User: Which surface does this 64-residue minibinder cover on its target, a protein-tyrosine-phosphatase from Neisseria?

Target: MKYEKILIVCTGNICRSPTAEYILKQLLPDLFIVSAGINVTPNRAAEPEAILSARKNGIDISSHIARQLTPQMCDFSDLILVMEESHIDDIALISPQSRSKTMLLGQWITPLFIQDPYKKSQDTFDQIYRQIEHACKAWAEKLK

Starting binder: NASHREEREAIVQAGLDEMKELLKQGKVKDGEAVLKKLLKEAETAEERDVIYTRGIDLVEKYTQ

Predicted complex (target, then binder):
Amino acid sequence: MKYEKILIVCTGNICRSPTAEYILKQLLPDLFIVSAGINVTPNRAAEPEAILSARKNGIDISSHIARQLTPQMCDFSDLILVMEESHIDDIALISPQSRSKTMLLGQWITPLFIQDPYKKSQDTFDQIYRQIEHACKAWAEKLK
Amino acid sequence: NASHREEREAIVQAGLDEMKELLKQGKVKDGEAVLKKLLKEAETAEERDVIYTRGIDLVEKYTQ
Repeated sequence: MKYEKILIVCTGNICRSPTAEYILKQLLPDLFIVSAGINVTPNRAAEPEAILSARKNGIDISSHIARQLTPQMCDFSDLILVMEESHIDDIALISPQSRSKTMLLGQWITPLFIQDPYKKSQDTFDQIYRQIEHACKAWAEKLK
Repeated sequence: NASHREEREAIVQAGLDEMKELLKQGKVKDGEAVLKKLLKEAETAEERDVIYTRGIDLVEKYTQ
């Protein structure tokens, strides 16, 4: 099956998954690419540190609003990309049939898991941005 | 300002209605292409969220 609809998930949808969404949209402009969070505070923008990290690299995520993950989002997607192993289990609880289409964003890079930078330094956010960008570029090559 | 917002809302609603009719006809890929176009042309994050949320609900309802 050709992948056309990609859902990117982290816990809060304010640091990691919005960053990945916007990078992948730039790399794969013809695909449906959206992000959501396992446990979201409604109407929340991306963290200021994530916005700054992305801007340093020419990516503007300042318009992002956090989105609560739903079973319908899982069912619509062809591929679900998550940050860490516990997220795989979270997807399976929300949409059991979606386990088989859930993979790590870091599947093709090292380190395999992308740590949560929330409440950490700007330097940590900048490092996590580079990991996410590397992961997104690897995925873009696989999905072409 | 209020006039432009109303125009955007009408455009979005018309596109979602088109998507719904295509899905009811079994033209799933055509319906999803309309959704993709609406998302690409959305002007604000709020508009994009409405389009995505309502579009996903339509897919679930008419393509079970």

Expert: It covers a hydrophobic patch formed by the target's Phe32, Val34, Met73 and Phe76, with charged residues around the rim. The binder's second helix brings Leu35 and Leu39 to the patch, and its third brings Tyr52, Ile56 and Val59. At the rim, binder Glu32 and Asp49 form salt bridges with target Lys5 and Arg67, respectively. All structures and effects on binding here are computed, not measured.

User: With the starting binder as the current lead, does the isoleucine 56 to leucine variant bind more tightly?

Expert: No, it is predicted to bind about as tightly, so the lead stays. Binder Ile56 rests against target Gln72 and Phe76. Leucine has the same size and hydrophobic character, which may explain the tolerance, though its placement is uncertain.

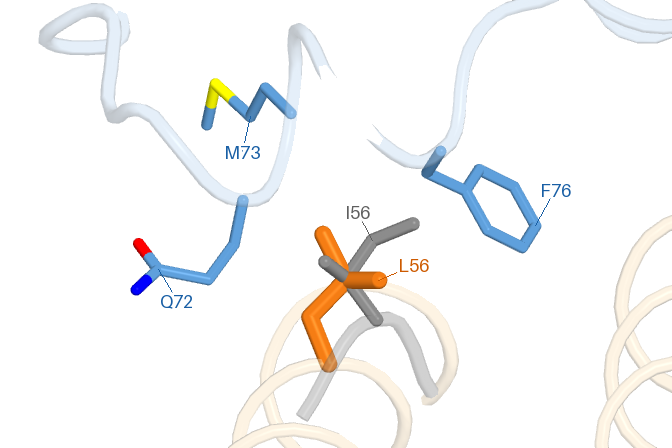
Isoleucine 56 to leucine, with the old side chain gray, the new one orange, and target Gln72, Met73 and Phe76 blue. The close-ups each come from a single predicted structure, whose polar contacts are dashed; the text goes by what most predictions agree on, which may be fewer bonds.

User: Would the arginine 48 to aspartate variant bind more weakly than the current lead, or more strongly?

Expert: Probably neither; the predictions are roughly equal, and arginine stays. Binder Arg48, on the third helix, only grazes target Ser63, so reversing its charge may disturb little. The variant's own contacts are unresolved.

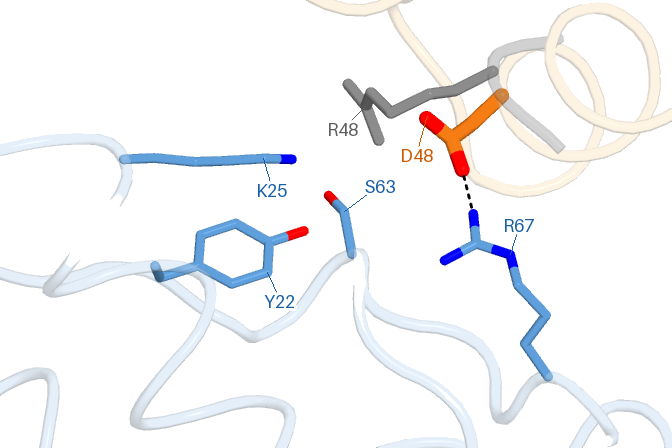
Arginine 48 to aspartate, with target Tyr22, Lys25, Ser63 and Arg67.

User: What happens to binding on changing leucine 35 to phenylalanine?

Expert: Predicted binding decreases. Binder Leu35 lies against target Phe76. The variant has no reliable placement, but a rigid ring may be too bulky for a space that suits leucine.

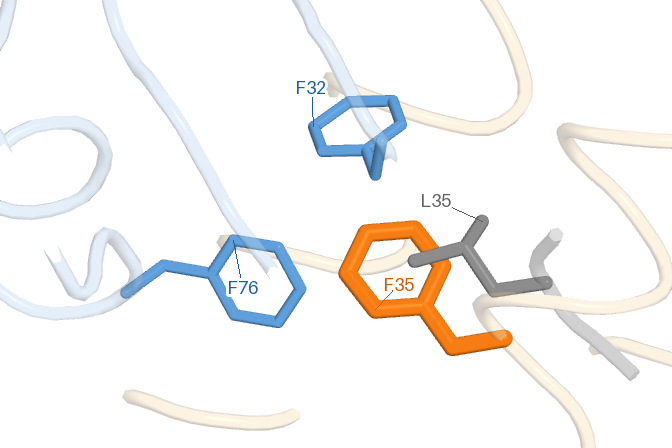
Leucine 35 to phenylalanine, with target Phe32 and Phe76.

User: Tell me whether leucine 35 to tyrosine, together with tyrosine 52 to tryptophan, affects binding.

Expert: It seems to: modelled binding weakens. In the lead, binder Leu35 meets target Phe76, while binder Tyr52 covers target Val34, Arg67 and Met73. Both changes add bulk, so crowding is plausible, but the new contacts are uncertain and neither change can be blamed alone.

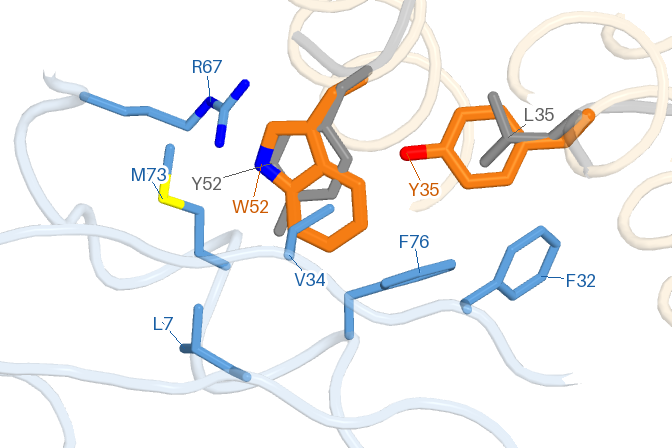
Leucine 35 to tyrosine and tyrosine 52 to tryptophan, laid onto the earlier pose, with target Phe32, Val34, Arg67, Met73 and Phe76.

User: Does the glutamate 32 to phenylalanine variant bind more tightly or more loosely than the current lead?

Expert: Neither; it is expected to bind about as well and is not kept. Binder Glu32 pairs with target Lys5 and touches target Phe76. The new ring gives up the salt bridge and lies against target Gln72 and Phe76, while binder Ile56 reaches target Arg67. The added packing may just offset the lost charge pair.

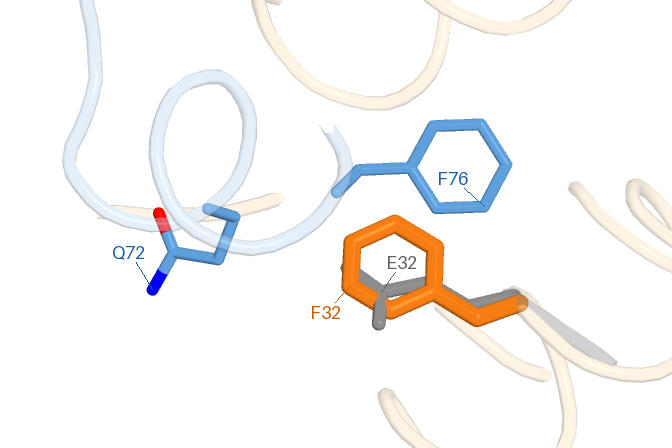
Glutamate 32 to phenylalanine, the old binder laid onto the new pose, with target Gln72 and Phe76.

User: Does the aspartate 49 to tyrosine variant bind more tightly than the current lead?

Expert: No, less tightly, by prediction. Binder Asp49, on the third helix, forms a salt bridge with target Arg67. A neutral tyrosine cannot replace that attraction, which is a likely cost, although no dependable structure emerges.

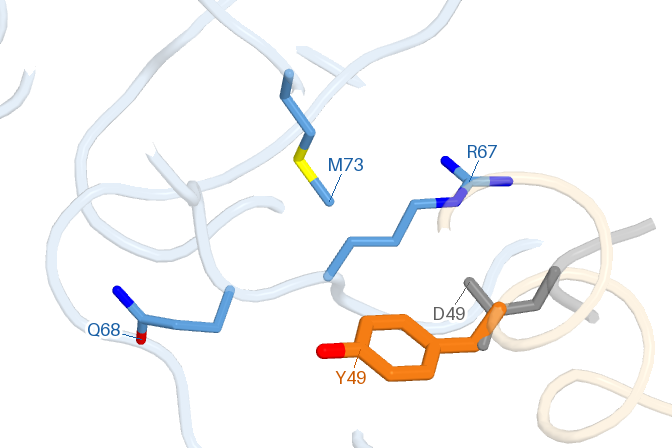
Aspartate 49 to tyrosine, with target Arg67, Gln68 and Met73.

User: Would the isoleucine 56 to asparagine variant bind more weakly or more strongly?

Expert: More weakly, the prediction suggests. Its contacts are unclear, but polar asparagine is probably a poor substitute for isoleucine against target Gln72 and Phe76. Since leucine is tolerated in this lead, hydrophobic character seems to matter here.

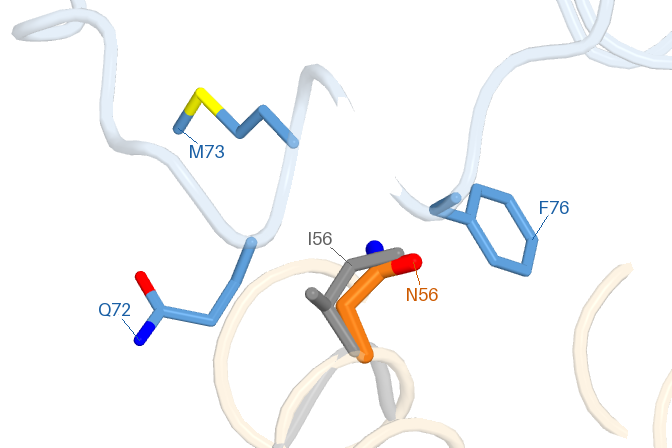
Isoleucine 56 to asparagine, laid onto the earlier pose, with target Gln72, Met73 and Phe76.

User: Suppose the change is leucine 35 to lysine. What happens to binding?

Expert: Computed binding decreases. The variant cannot be placed with confidence, but lysine would bring a charge to where leucine meets target Phe76. With phenylalanine also unfavorable, this position appears to prefer a medium-sized nonpolar side chain.

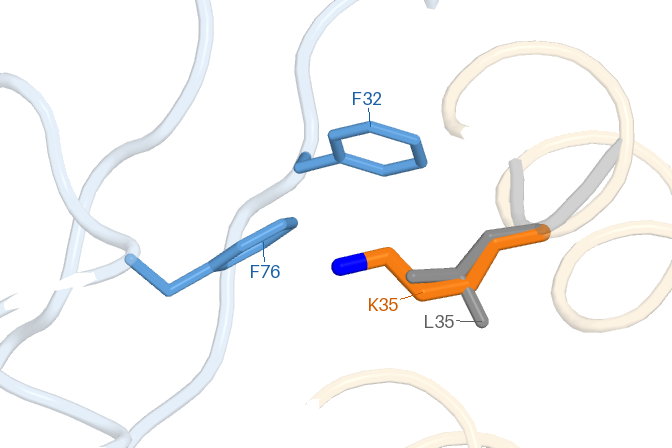
Leucine 35 to lysine, laid onto the earlier pose, with target Phe32 and Phe76.

User: Tell me whether glutamate 32 to tyrosine affects binding.

Expert: It seems to: predicted binding improves greatly, and this variant becomes the current lead. The salt bridge to target Lys5 goes, but binder Tyr32 lies against target Asp75 and Phe76 and hydrogen-bonds to the backbone of target Gln72. The binder also shifts. Its Lys36 pairs with target Glu4, while coming close to the like-charged target Lys5, and its Thr53 hydrogen-bonds to target Arg67. Phenylalanine brings no gain here, so the hydroxyl probably makes the difference, directly or through the shift.

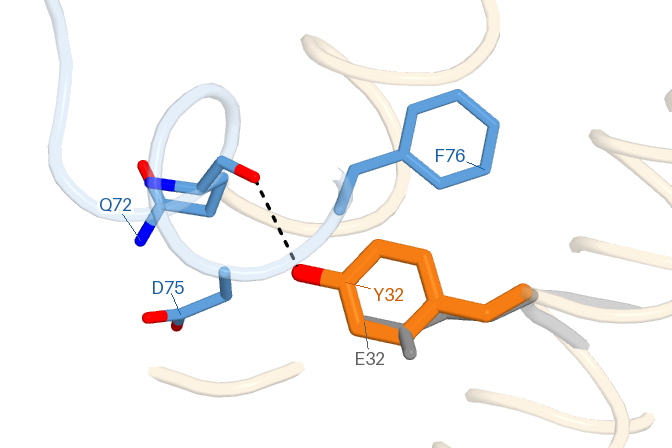
Glutamate 32 to tyrosine, the old binder laid onto the new pose, with target Gln72, Asp75 and Phe76.

User: On this lead, does isoleucine 56 to leucine make binding tighter or looser?

Expert: Much looser, as modelled. Binder Ile56 now touches target Gln72 and Met73, and leucine keeps only the methionine. Binder Tyr32 also loses target Asp75, and binder Thr53 loses its hydrogen bond to target Arg67. The shifted interface seems sensitive to side-chain branching in a way the starting one is not.

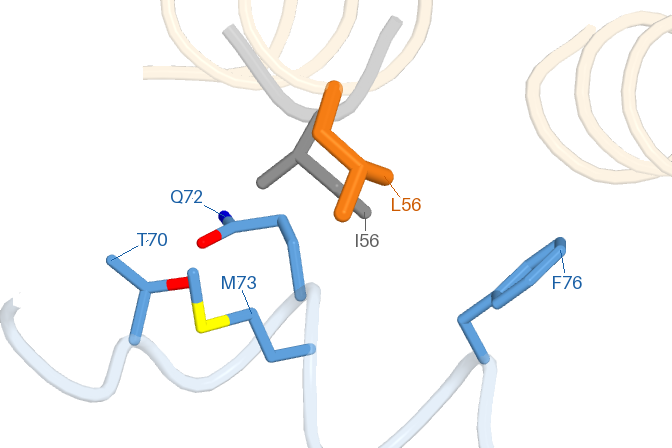
Isoleucine 56 to leucine, with target Thr70, Gln72, Met73 and Phe76.

User: Does the lysine 36 to arginine variant bind more tightly than the current lead?

Expert: No, it is predicted to bind far less tightly. Binder Lys36 pairs with target Glu4 and touches target Phe76, close to target Lys5. Arginine keeps the charge, but its broader tip may fit poorly beside that positive neighbor. No trustworthy structure is available to confirm this.

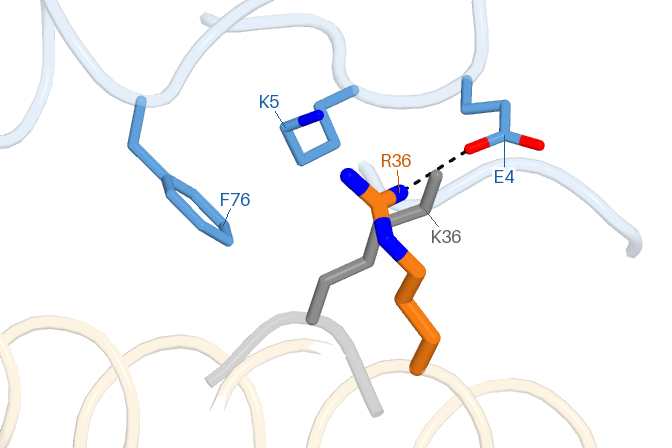
Lysine 36 to arginine, with target Glu4, Lys5 and Phe76.

User: Would a variant with isoleucine 56 to phenylalanine and valine 59 to threonine bind more weakly or more strongly?

Expert: Much more weakly, going by the prediction. Both binder residues touch target Gln72 in the lead, and Ile56 also meets target Met73. One change adds bulk and the other polarity. Either could spoil the packing, but the new arrangement is uncertain and their effects cannot be separated.

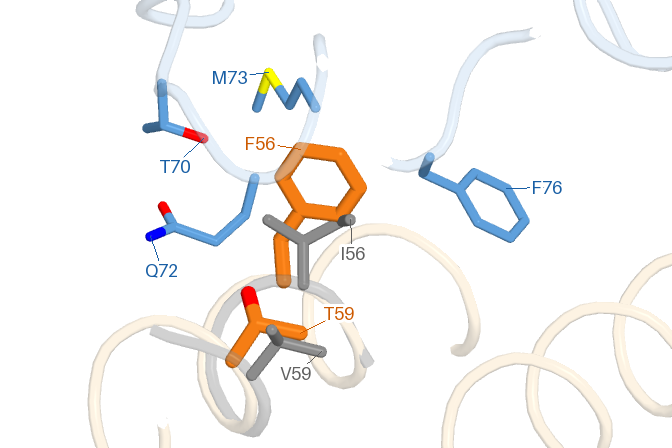
Isoleucine 56 to phenylalanine and valine 59 to threonine, laid onto the earlier pose, with target Thr70, Gln72, Met73 and Phe76.

User: What happens to binding with glycine 55 to alanine?

Expert: Predicted binding decreases sharply. Binder Gly55, on the third helix, has no consistent contact with the target, and the variant has no clear placement, so contacts do not explain this. Alanine usually favors helices, but there may be no room for its methyl group.

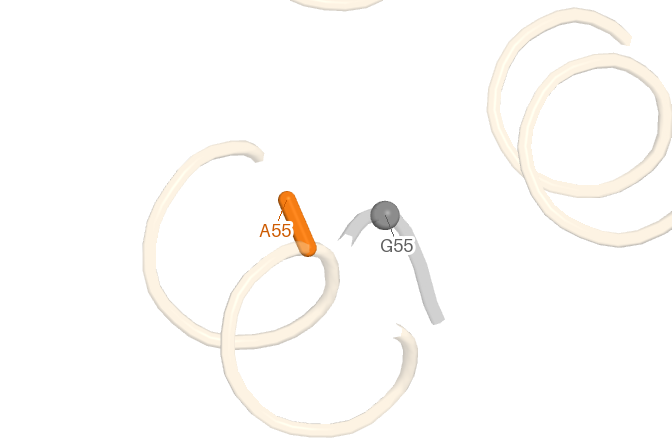
Glycine 55 to alanine, with no target residue near enough to be drawn.

User: Tell me whether glutamate 60 to threonine affects binding.

Expert: It seems to: computed binding weakens greatly. Binder Glu60, late in the third helix, leans on target Gln72. Threonine is shorter, uncharged and less suited to a helix. Any of these could matter, and the variant's contacts are too uncertain to say which.

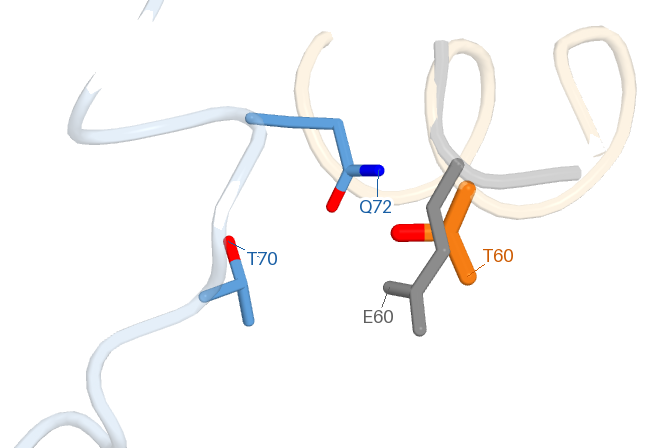
Glutamate 60 to threonine, laid onto the earlier pose, with target Thr70 and Gln72.

User: Does a variant with lysine 29 to aspartate and tyrosine 52 to aspartate bind more tightly or more loosely than the current lead?

Expert: Far more tightly, by prediction, so both changes join Tyr32 in the new lead. Binder Tyr52 covers target Phe32, Val34, Arg67, Met73 and Phe76 in the previous lead. Aspartate keeps only Phe32 of these and forms a salt bridge with target Lys25. The binder shifts so that its Ile56 takes over much of the vacated patch and its Glu60 pairs with target Arg67.

On the second helix, binder Val28 reaches target Phe76, and binder Tyr32 leaves target Asp75 and hydrogen-bonds to target Glu4. Binder Lys36 moves away from target Lys5 and Phe76. Binder position 29 has no lasting target contact before or after, but it may act through overall charge, so the credit belongs to the pair.

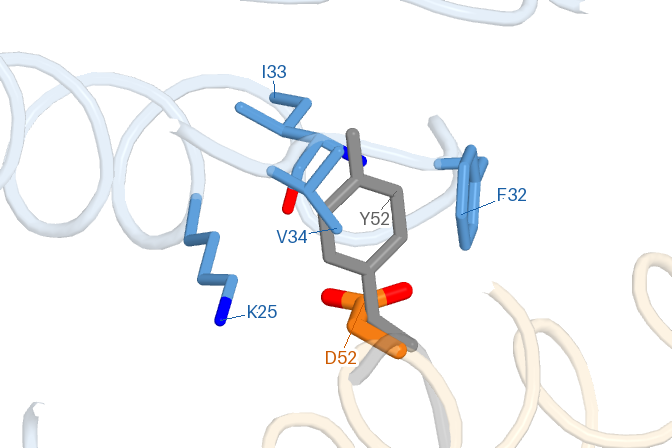
Tyrosine 52 to aspartate, the old binder laid onto the new pose, with target Lys25, Phe32, Ile33 and Val34.

User: Does a variant with tyrosine 32 to arginine and leucine 39 to arginine bind more tightly than this lead?

Expert: No, it is expected to bind far less tightly. Binder Tyr32 sits against target Glu4, Lys5 and Phe76, and binder Leu39 against target Phe32. The new contacts are unknown, but positive charges probably suit these aromatic surfaces poorly. Either change, or both, could be responsible.

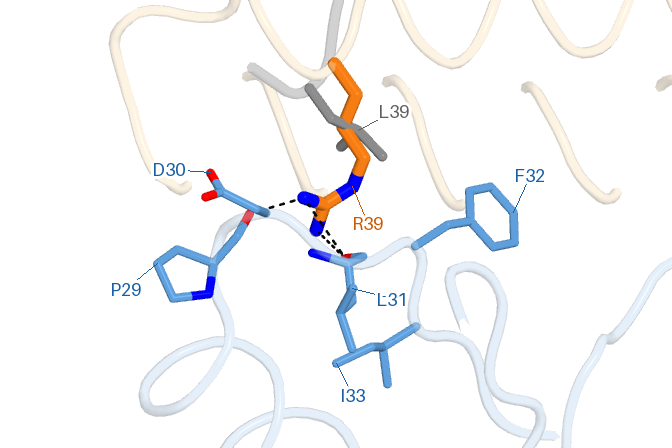
Leucine 39 to arginine, with target Pro29, Asp30, Leu31, Phe32 and Ile33.

User: Would the tyrosine 32 to isoleucine variant bind more weakly or more strongly?

Expert: Far more weakly, as predicted. Isoleucine has neither the hydroxyl that bonds to target Glu4 nor the flat ring that meets target Lys5 and Phe76. Its placement is unreliable, but hydrophobicity alone appears insufficient here.

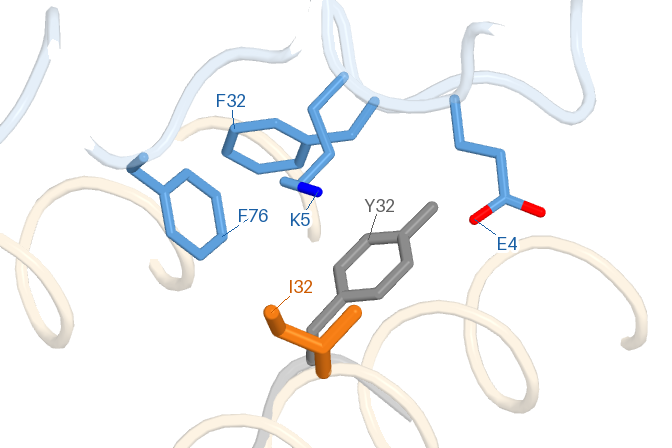
Tyrosine 32 to isoleucine, with target Glu4, Lys5, Phe32 and Phe76.

User: Suppose the change is glutamate 60 to leucine. What happens to binding?

Expert: Modelled binding decreases steeply. Binder Glu60 pairs with target Arg67 and touches target Met73. Leucine meets target Thr70, Gln72 and Met73, and binder Thr63 gains a backbone hydrogen bond to target Gln72. However, the salt bridge disappears, binder Tyr32 loses its hydrogen bond to target Glu4, and binder Val59 leaves target Gln72. The new packing apparently cannot repay those losses.

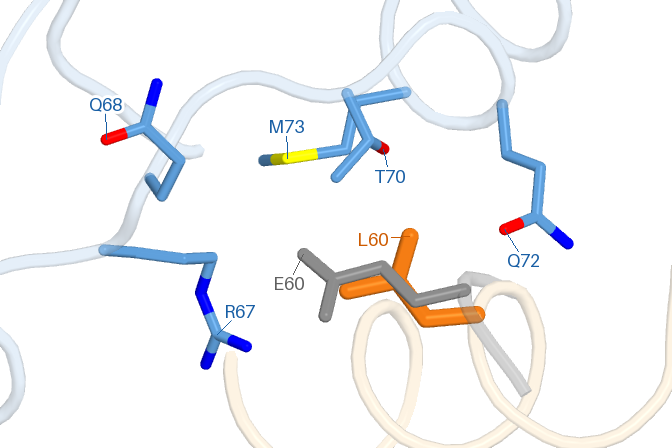
Glutamate 60 to leucine, with target Arg67, Gln68, Thr70, Gln72 and Met73.

User: Tell me whether isoleucine 56 to leucine affects binding in the current lead.

Expert: It doesn't appear to; predicted binding is about the same, and isoleucine stays. Both side chains cover target Phe32, Val34, Arg67 and Met73. This broader patch seems to accept either shape.

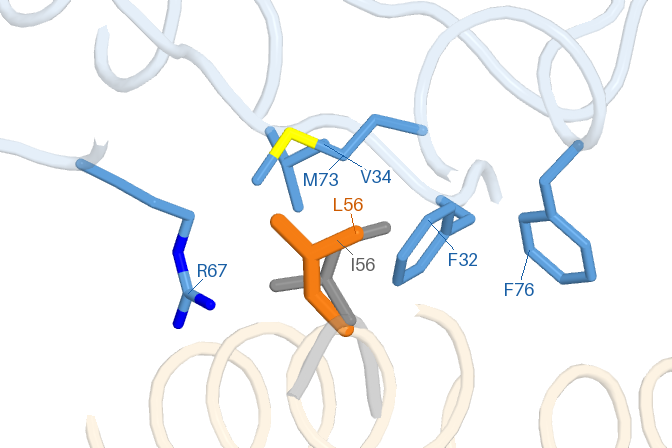
Isoleucine 56 to leucine, with target Phe32, Val34, Arg67, Met73 and Phe76.

User: Which design is best overall, and what does this target want from a binder?

Expert: The best carries lysine 29 to aspartate, glutamate 32 to tyrosine and tyrosine 52 to aspartate. It is predicted to bind far better than the start, with a confidently modelled interface.

Final binder: NASHREEREAIVQAGLDEMKELLKQGKVDDGYAVLKKLLKEAETAEERDVIDTRGIDLVEKYTQ

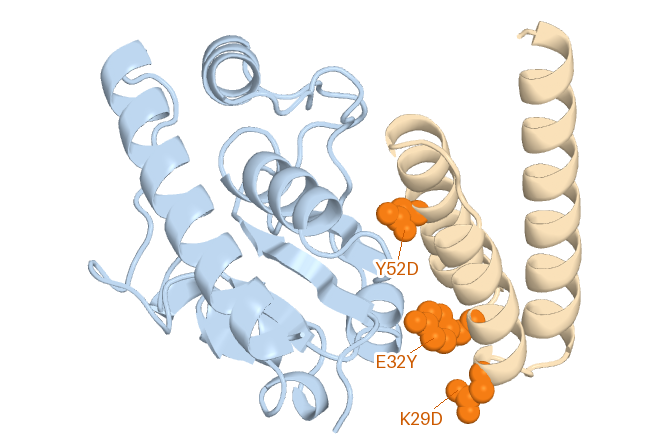
The whole final complex, with the target pale blue, the binder pale orange and the side chains that differ from the start as orange spheres.

The predictions favor a center of modestly sized nonpolar side chains: binder Val28, Leu35, Leu39, Ile56 and Val59 over target Phe32, Val34, Met73 and Phe76. Beside it, they favor tyrosine at binder position 32, supplying both a ring and a hydrogen bond, and lysine at 36, paired with target Glu4. Along the third helix they favor acidic residues, with binder Asp49 and Asp52 facing target Lys25, and binder Asp57 and Glu60 facing target Arg67.

In the leads where each is tried, the predictions disfavor a ring or lysine at binder position 35, arginine at 36, tyrosine at 49, alanine at 55, asparagine at 56, and replacing Tyr32 or Glu60. They also favor rechecking conservative changes whenever the binder shifts, since leucine at 56 is harmless or costly depending on the surface it faces.